# Nanobody variants against a peptidase C39-like protein

The starting design is a nanobody with no reliably modelled placement on its target, a peptidase C39-like domain-containing protein from Gammaproteobacteria.

Starting design: QVQLVESGGGVVQPGRSLRLSCAASGFIFDVLLDGWYRQAPGKQRELVASIFLPNGSKNYADSVKGRFTISRDNSKNTMYLQMNSLKPEDTAVYYCAKIALDPSYRLKMYWGQGTQVTVSS

Target: MAVKKRPALQGELDGACGFYAIANGIHLLEPELALPEIFPIILQQYVFDGDPMGFVNGIARGSLKNTLSRTMALLNAEYEFYDPKTREQWQFTFSMPYWHNDKPRDRRDILDTLSLANHKEGRVIIQAYDYNDGEQEYSHWTVISKVTDEGLATWDSSKEVKCIPFDKIRVDSIQHSNIARPWNIRSADTFVLSRQPL

Folding the sequences together gives this model.
């Protein structure tokens, strides 16, 4: 079965984007895991230590990390995944390349990392950003599925943004709003999800 | 069709108590959270109390901890907010809400129409 052509949509609840980012990221990596199978697992793993209001207020980065980790551990324990071409067994894994790094990060280095996203090669990125163009202001979790010549292609659950153009991106900017570059990528909140060969 | 109906609001003096009820009718596929919110004039709507249904944990806003208690009666499909030691700053329209998943796994939020609570001397 081919990968679903569009992401699962979160409906009216703006704070739920982190849960959908986990679900969409996992589904992009393994399309045979249907969203009705994935969502109950994610919610079950969230409730161990998650803020009950995460559905409304948004999921904190630590809760997203813990929920993703426990979800992948359960899936890896309960399922066996095989590459359909190579027949190599694999498991879900993720890394957080900038989680604890205090030193300044070059915009080029961050964009190079985000350009690793290629869902057909078994890599996707869950990414947080702040958006502020002086009229709209919000924070959001999205899934980067691949890079294009224009920018970062996203599988977004609530925003109609399908691409974040490279020329509209800031990285870890202290500037609150920017008309020319309204997307402010938070590099510490980069989760690289991948298939890991066993 | 889902309807949430609040009752129990009113005008009371500081230090008194009120008990709000929220009766739900209609079918909601998979409720995850029951909650009470409030909105004072000129302010944003804020969470007051919630129950996270998968594990039963309760959460309260700092401003109401120790004074308010959320509860449910599953046999009556009703949730409650017991509000003790009411203060003038508790004056607001109180809304019950439910967060649920629909069969397509979209998160939905259902609101009641609100009930006024006024605490004045």
């Amino acid at each position: 079965m081919a990968v679903k052509k569009r992401p699962a949509l979160q409906g009216e609840l703006d704070g739920a984007c982190g849960f959908y980012a986990i679900a969409n990221g996992i589904h992009l990596l393994e399309p045979e895991l249907a969203l009705p199978e994935i969502f109950p697992i994610i919610l079950q793993q969230y409730v161990f230590d998650g803020d009950p209001m995460g559905f409304v207020n948004g999921i904190a980065r630590g809760s997203l990390k813990n929920t993703l980790s426990r979800t992948m551990a359960l899936l890896n324990a309960e399922y066996e995944f095989y590459d359909p071409k190579t027949r190599e067994q694999w498991q879900f894994t993720f890394s957080m390349p900038y989680w604890h790094n205090d030193k300044p990060r070059d915009r080029r280095d961050i964009l190079d990392t985000l350009s690793l996203a290629n869902h057909k090669e078994g890599r996707v990125i869950i990414q947080a950003y702040d958006y502020n163009d002086g009229e709209q202001e919000y924070s959001h979790w999205t899934v980067i599925s691949k890079v294009t010549d224009e920018g970062l292609a996203t599988w977004d659950s609530s925003k109609e943004v399908k691409c974040i153009p490279f020329d509209k991106i800031r990285v870890d900017s202290i500037q609150h709003s920017n008309i020319a570059r309204p997307w402010n990528i938070r590099s510490a909140d980069t989760f690289v999800l991948s298939r890991q060969p066993l | 069709q889902v309807q949430l109906v609040e009752s129990g609001g009113g005008v009371v003096q500081p230090g008194r108590s009120l008990r709000l009820s929220c009766a739900a009718s209609g079918f909601i596929f998979d409720v995850l959270l029951d909650g009470w919110y409030r909105q004072a004039p000129g302010k944003q709507r804020e969470l007051v109390a919630s129950i996270f249904l998968p594990n039963g944990s309760k959460n309260y806003a700092d401003s109401v901890k120790g004074r308010f208690t959320i509860s449910r009666d599953n046999s009556k499909n009703t949730m409650y907010l017991q509000m003790n030691s009411l203060k003038p700053e508790d004056t607001a329209v109180y809304y019950c809400a439910k967060i649920a998943l629909d069969p397509s796994y979209r998160l939905k939020m259902y609101w009641g129409q609100g009930t006024q609570v006024t605490v004045s001397s």

All structures and binding outcomes here are predictions about the interface, untested by experiment. Residues are numbered sequentially along each chain, not by an antibody scheme. Each variant is built from and compared with the template, the best design so far.

## Variant 1

Q: Neither binder F52 in CDR2 nor L101 in CDR3 has dependable contacts. What follows from F to I at position 52 with L to Y at position 101?

A: The pair is predicted to weaken binding and is dropped. Placement remains uncertain, so contacts cannot explain why.

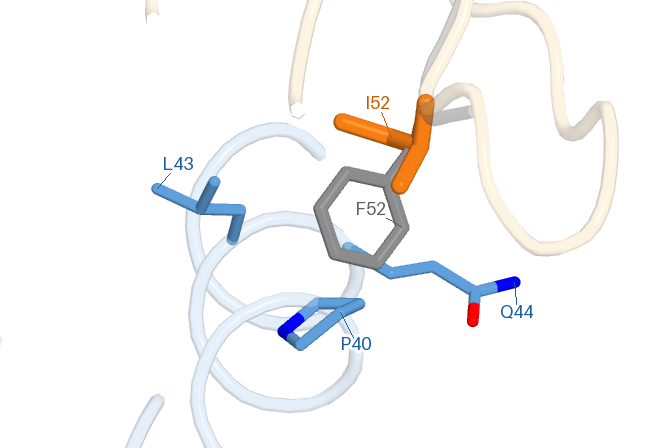
I52 (new, orange) and the overlaid F52 (old, gray) appear with target P40, L43 and Q44 (blue). These views use one predicted model apiece and draw its polar contacts as dashes; only those that persist from model to model count as bonds in the text.

## Variant 2

Q: Binder I99 in CDR3 has no established partner. What does I to Y at position 99 do?

A: It is expected to reduce affinity, so isoleucine stays. Without a trustworthy pose, the cause is unclear.

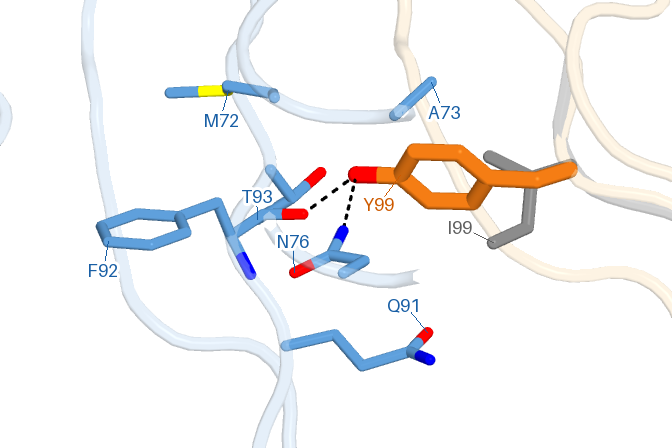
I to Y at position 99 is overlaid beside target M72, N76 and F92.

## Variant 3

Q: The contacts of binder N55 in CDR2 are undefined. How does N to L at position 55 fare?

A: Predicted binding is about the same, and the template stands. The nanobody's position is still unresolved.

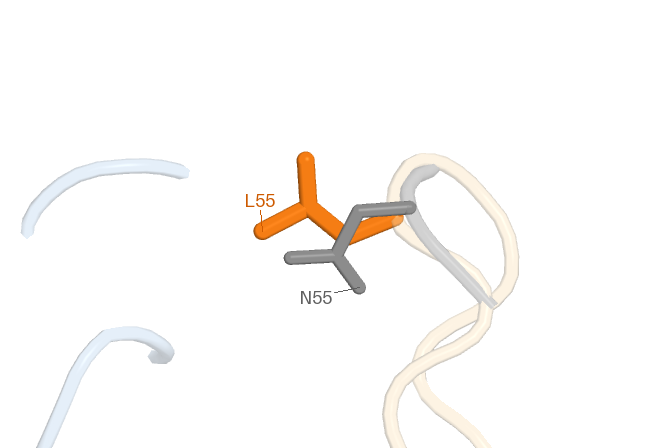
N to L at position 55 is overlaid, with no target residue near enough to draw.

## Variant 4

Q: From the same unplaced template, what about N to T at position 55?

A: Expected affinity hardly moves, so asparagine remains. The threonine touches target V47, evidently without net benefit.

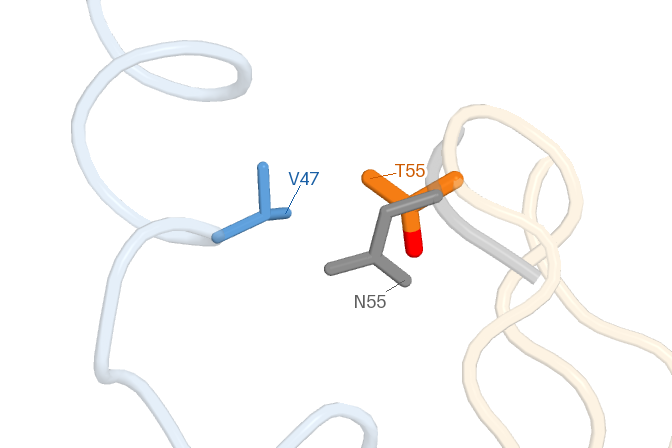
N to T at position 55 appears beside target V47.

## Variant 5

Q: Binder A100 and M109 in CDR3 lack reliable contacts. What comes of A to G at position 100 with M to L at position 109?

A: Modelled binding is essentially unchanged, and neither mutation is kept. The pose stays too uncertain to interpret.

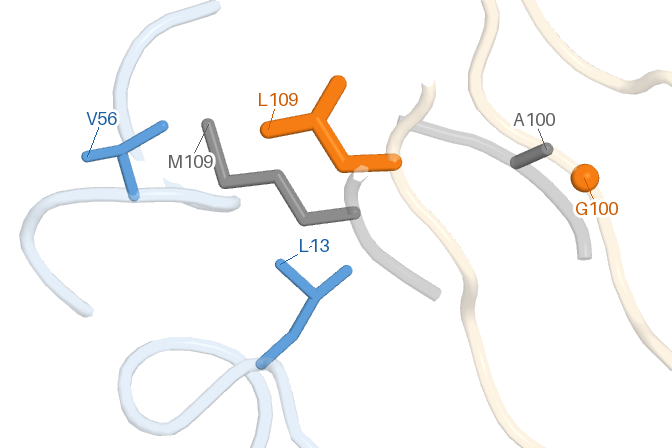
The mutations to G100 and L109 appear with target L13 and V56.

## Variant 6

Q: Binder Y105 in CDR3 has no settled partner. What is the effect of Y to W at position 105?

A: Predicted affinity stays roughly level, leaving the template as it is. The larger ring alone does not settle the pose.

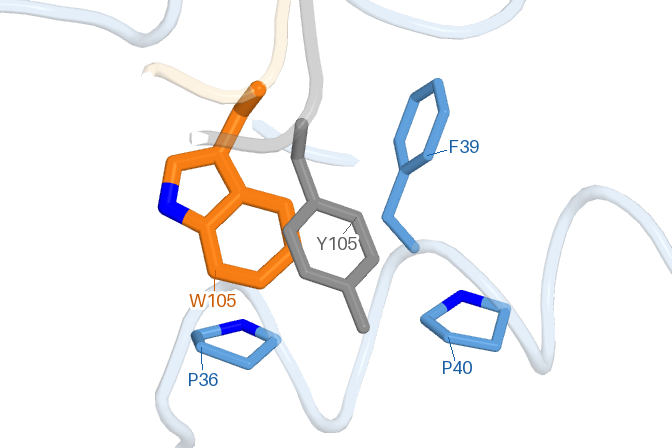
Y to W at position 105 appears with target P36, F39 and P40.

## Variant 7

Q: Binder L101 and Y105 both lack defined contacts. What if L to F at position 101 accompanies Y to W at position 105?

A: The pair is predicted to strengthen binding and enters the template. F101 meets target L43, while W105 lies against target P36, F39 and P40 and hydrogen-bonds through its backbone to target Y20. The rings plausibly anchor CDR3 on this nonpolar helical surface. Since W105 alone makes little difference, F101 appears to help in this background.

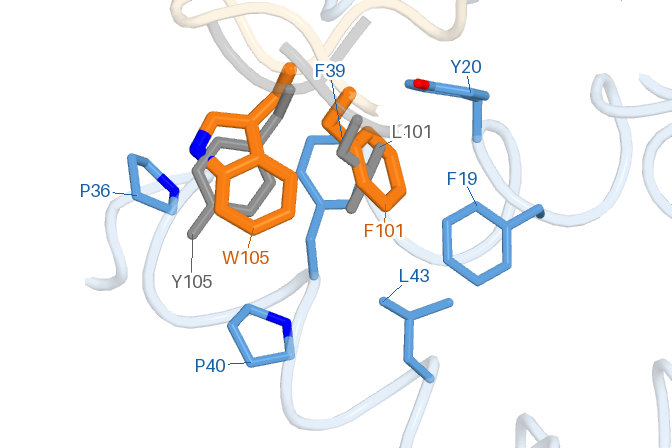
The mutations to F101 and W105 appear with target Y20, P36, F39, P40 and L43.

## Variant 8

Q: Binder N55 now grazes target V47. What does N to D at position 55 do?

A: Affinity is expected to fall, and the mutation is dropped. The pose becomes unreliable again. A negative charge may be costly beside nonpolar V47 and the target's acidic D49.

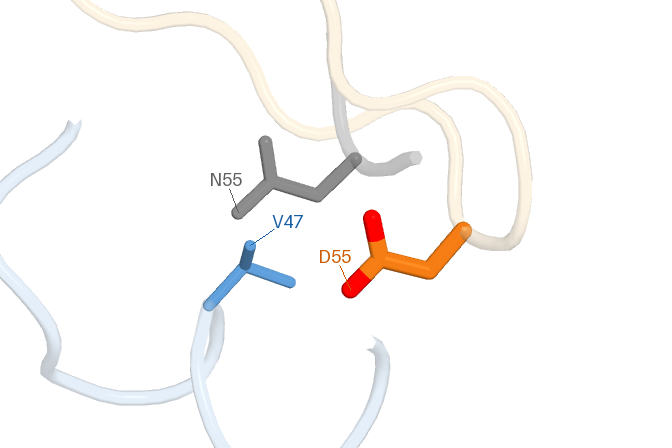
N to D at position 55 appears beside target V47.

## Variant 9

Q: Binder L32 in CDR1 touches target L43 and F55, and P54 in CDR2 just brushes target V47. How does L to I at position 32 fare with P to I at position 54?

A: This variant is expected to enhance affinity and becomes the template. I32 keeps the same partners, I54 rests on target L43, Q44 and V47, and binder M109 reaches target V56. Fuller coverage of the helix by I54 is a likely reason, though neither mutation is tested alone.

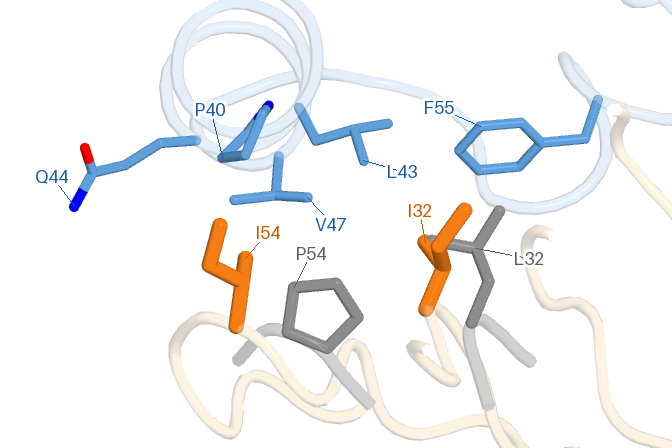
The mutations to I32 and I54 appear with target L43, Q44, V47 and F55.

## Variant 10

Q: Binder L107 in CDR3 nestles among target L13, Y20 and F55, and its backbone hydrogen-bonds to target Y20 and the Q10 backbone. What follows from L to R at position 107?

A: It is predicted to weaken binding greatly, so leucine stays. R107 keeps the Y20 bond, touches target A16 and bonds to the F55 backbone, while binder F101 gains contact with A16 and F55. Leucine's other contacts vanish, suggesting that a charged group is a poor substitute in this hydrophobic pocket.

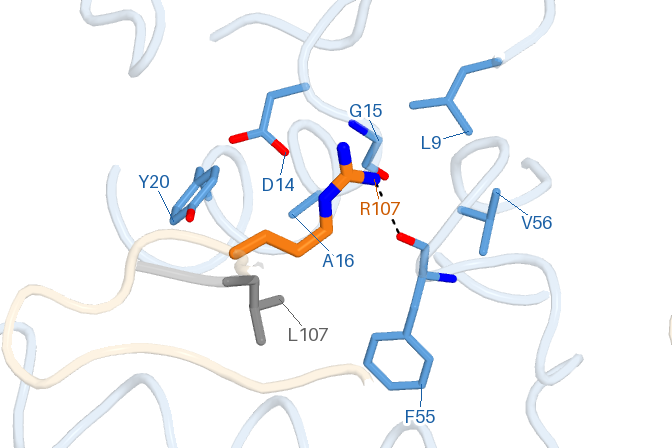
L to R at position 107 is overlaid among target A16, Y20, F55 and V56.

## Variant 11

Q: Binder N55 touches target V47, and F101 contacts target F39 and L43. What about N to Y at position 55 with F to W at position 101?

A: Predicted affinity drops sharply, and both are discarded. No dependable pose survives. The bulkier rings may crowd the interface, but either could be responsible.

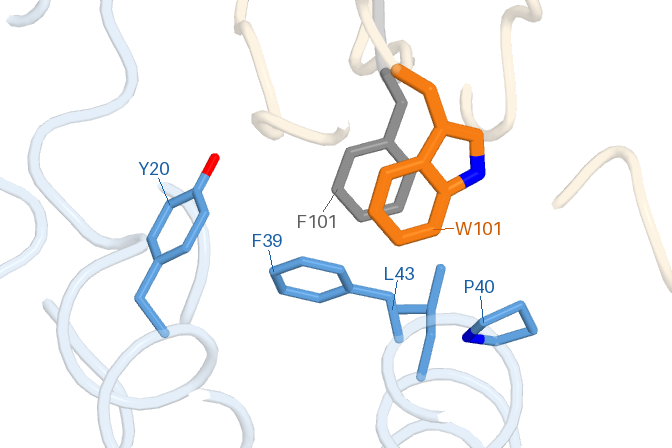
F to W at position 101 appears with target Y20, F39, P40 and L43.

## Variant 12

Q: Binder S57 in CDR2 makes no lasting target contact. What does S to R at position 57 do?

A: It is predicted to strengthen binding and joins the template. R57 hydrogen-bonds to the backbone of target V47 and G50 and lies along F48 and D49. Binder N55 gains a bond to the V47 backbone, while M109 loses target V56. Arginine's length probably lets it reach carbonyls at the helix end that serine cannot.

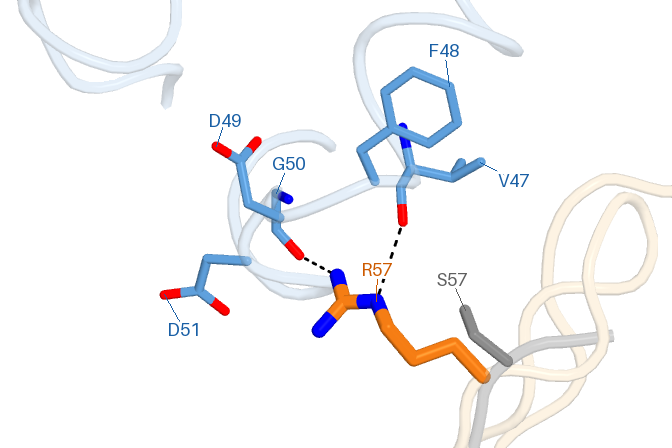
S to R at position 57 appears with target V47, F48, D49 and G50.

## Variant 13

Q: Binder N55 touches target V47 and bonds to its backbone, while K108 in CDR3 leans on target E12. What comes of N to V at position 55 with K to R at position 108?

A: The pair is expected to reduce affinity and is set aside. V55 still touches V47 but loses the hydrogen bond, and binder I54 loses V47. These losses may outweigh a new salt bridge from R108 to E12 and renewed contact between binder M109 and target V56.

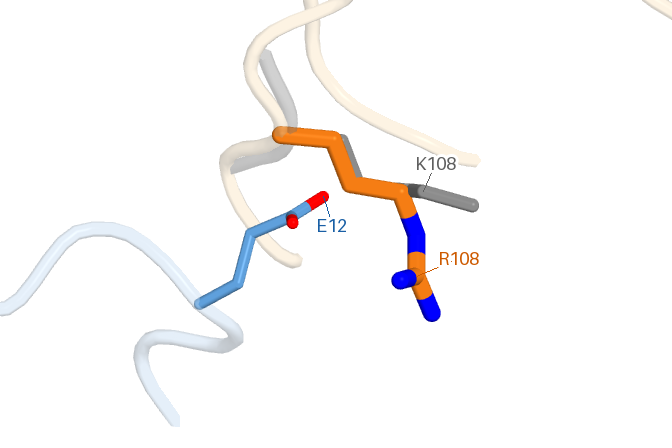
K to R at position 108 appears beside target E12.

## Variant 14

Q: Binder F52 covers target V47, P52 and F55, and R57 engages target V47 through G50. How does F to V at position 52 fare with R to T at position 57?

A: Modelled binding is much weaker, so the template stands. V52 retains only V47, and T57 has no consistent partner. Binder Y37 and M109 pick up target M53 and V56, respectively. Both shorter side chains probably fall short of the surface, though their effects are not separated.

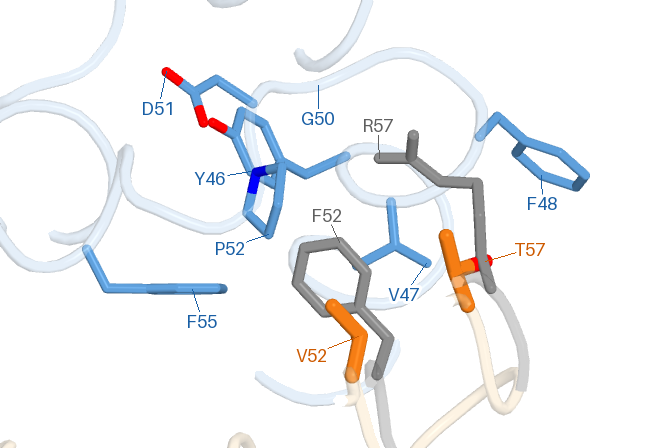
The mutations to V52 and T57 appear with target V47, G50, P52 and F55.

## Variant 15

Q: With binder F52 still against target V47, P52 and F55, what does F to Q at position 52 do alone?

A: It is expected to reduce affinity substantially and is not kept. Q52 holds only V47. Binder L47, R57 and I99 lose target P52, D49 and L13, respectively, although Y37 gains target M53. A flexible polar side chain apparently cannot replace the ring's broad nonpolar face.

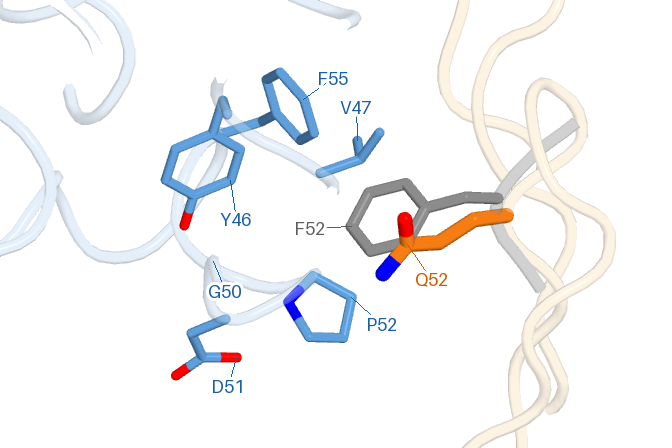
F to Q at position 52 appears with target V47, P52 and F55.

## Variant 16

Q: Binder I32 contacts target L43 and F55, and I54 now rests on target V47. What follows from I to Y at position 32 with I to Q at position 54?

A: The pair is predicted to weaken binding markedly, so both isoleucines stay. Y32 loses F55, and Q54 only skims target Q44 and V47. Binder L47, I99 and R106 lose target P52, L13 and L9, respectively. Added bulk or polarity at either site may spoil the hydrophobic fit.

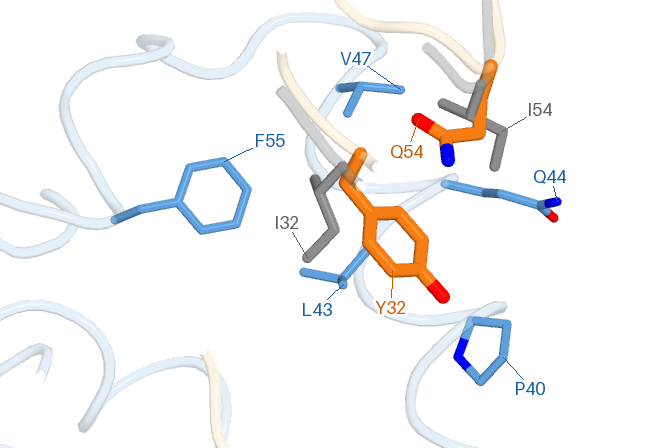
The mutations to Y32 and Q54 appear with target L43, Q44, V47 and F55.

## Variant 17

Q: Binder L53 in CDR2 has no persistent target contact, while F101 touches target F39 and L43. What about L to N at position 53 with F to L at position 101?

A: Expected affinity is about the same, and the template holds. N53 also lacks a partner, and L101 keeps only F39. Binder W105, L107 and M109 gain target L35, F39 and V56, respectively. Perhaps offsetting this, L107 loses backbone bonds to target Q10 and E12, and binder K108 leaves E12.

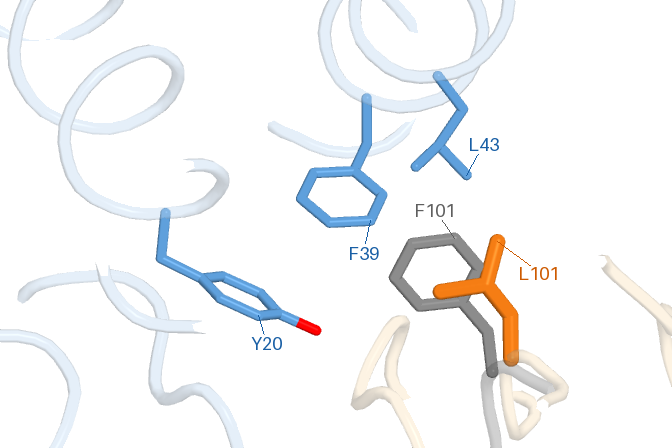
F to L at position 101 appears with target Y20, F39 and L43.

## Variant 18

Q: Binder F101 still contacts target F39 and L43. What does F to L at position 101 do alone?

A: It is expected to enhance affinity and is carried forward. L101 touches F39, and binder W105, L107 and M109 again gain target L35, F39 and V56. Binder I99 and R106 lose target L13 and L9, and L107 loses its bond to target Q10. With the pose established, the smaller leucine may let its neighbours settle closer. Comparison with variant 17 suggests that N53 cancels this gain, for reasons its own contacts do not reveal.

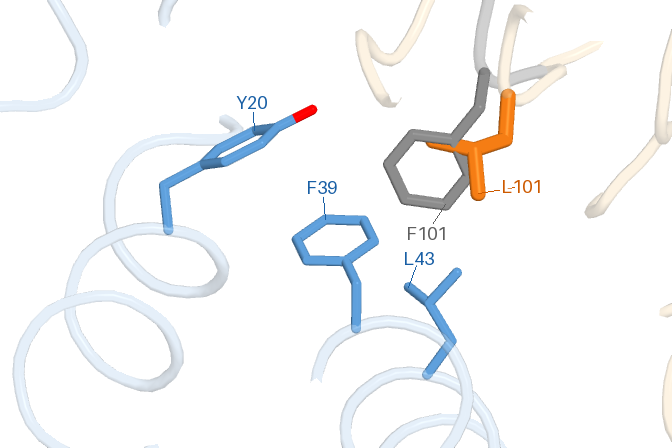
The single mutation F to L at position 101 appears with target Y20, F39 and L43.

## What this target wants from a binder

Variant 18 is the best overall, with a confidently modelled interface and far stronger predicted binding than the start. It differs from the start by carrying I32, I54, R57 and W105.

Final design: QVQLVESGGGVVQPGRSLRLSCAASGFIFDVILDGWYRQAPGKQRELVASIFLINGRKNYADSVKGRFTISRDNSKNTMYLQMNSLKPEDTAVYYCAKIALDPSWRLKMYWGQGTQVTVSS

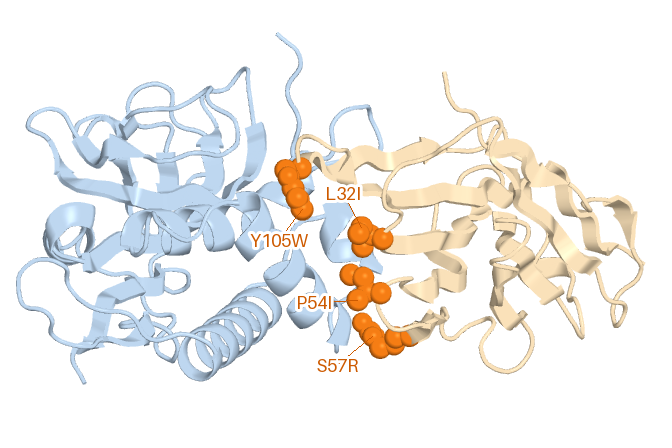
The final complex shows the target in pale blue, the binder in pale orange and side chains changed from the start as orange spheres.

The predictions favor a mostly hydrophobic interface. Binder I32 and I54 supply branched nonpolar side chains and F52 an aromatic ring, together covering target L43, V47, P52 and F55. In CDR3, they favor a broad ring at 105 against target L35, P36, F39 and P40, leucine at 107 among target L13, A16, Y20 and F55, and, once the other contacts are in place, leucine over phenylalanine at 101. Hydrogen-bond donors suit the helix end, where binder N55 and the long R57 reach the target backbone between V47 and G50.

The predictions disfavor arginine at binder position 107, aspartate at 55 and loss of the ring at 52. Paired mutations also caution, less directly, against tyrosine or tryptophan at 101, tyrosine at 32 and glutamine at 54.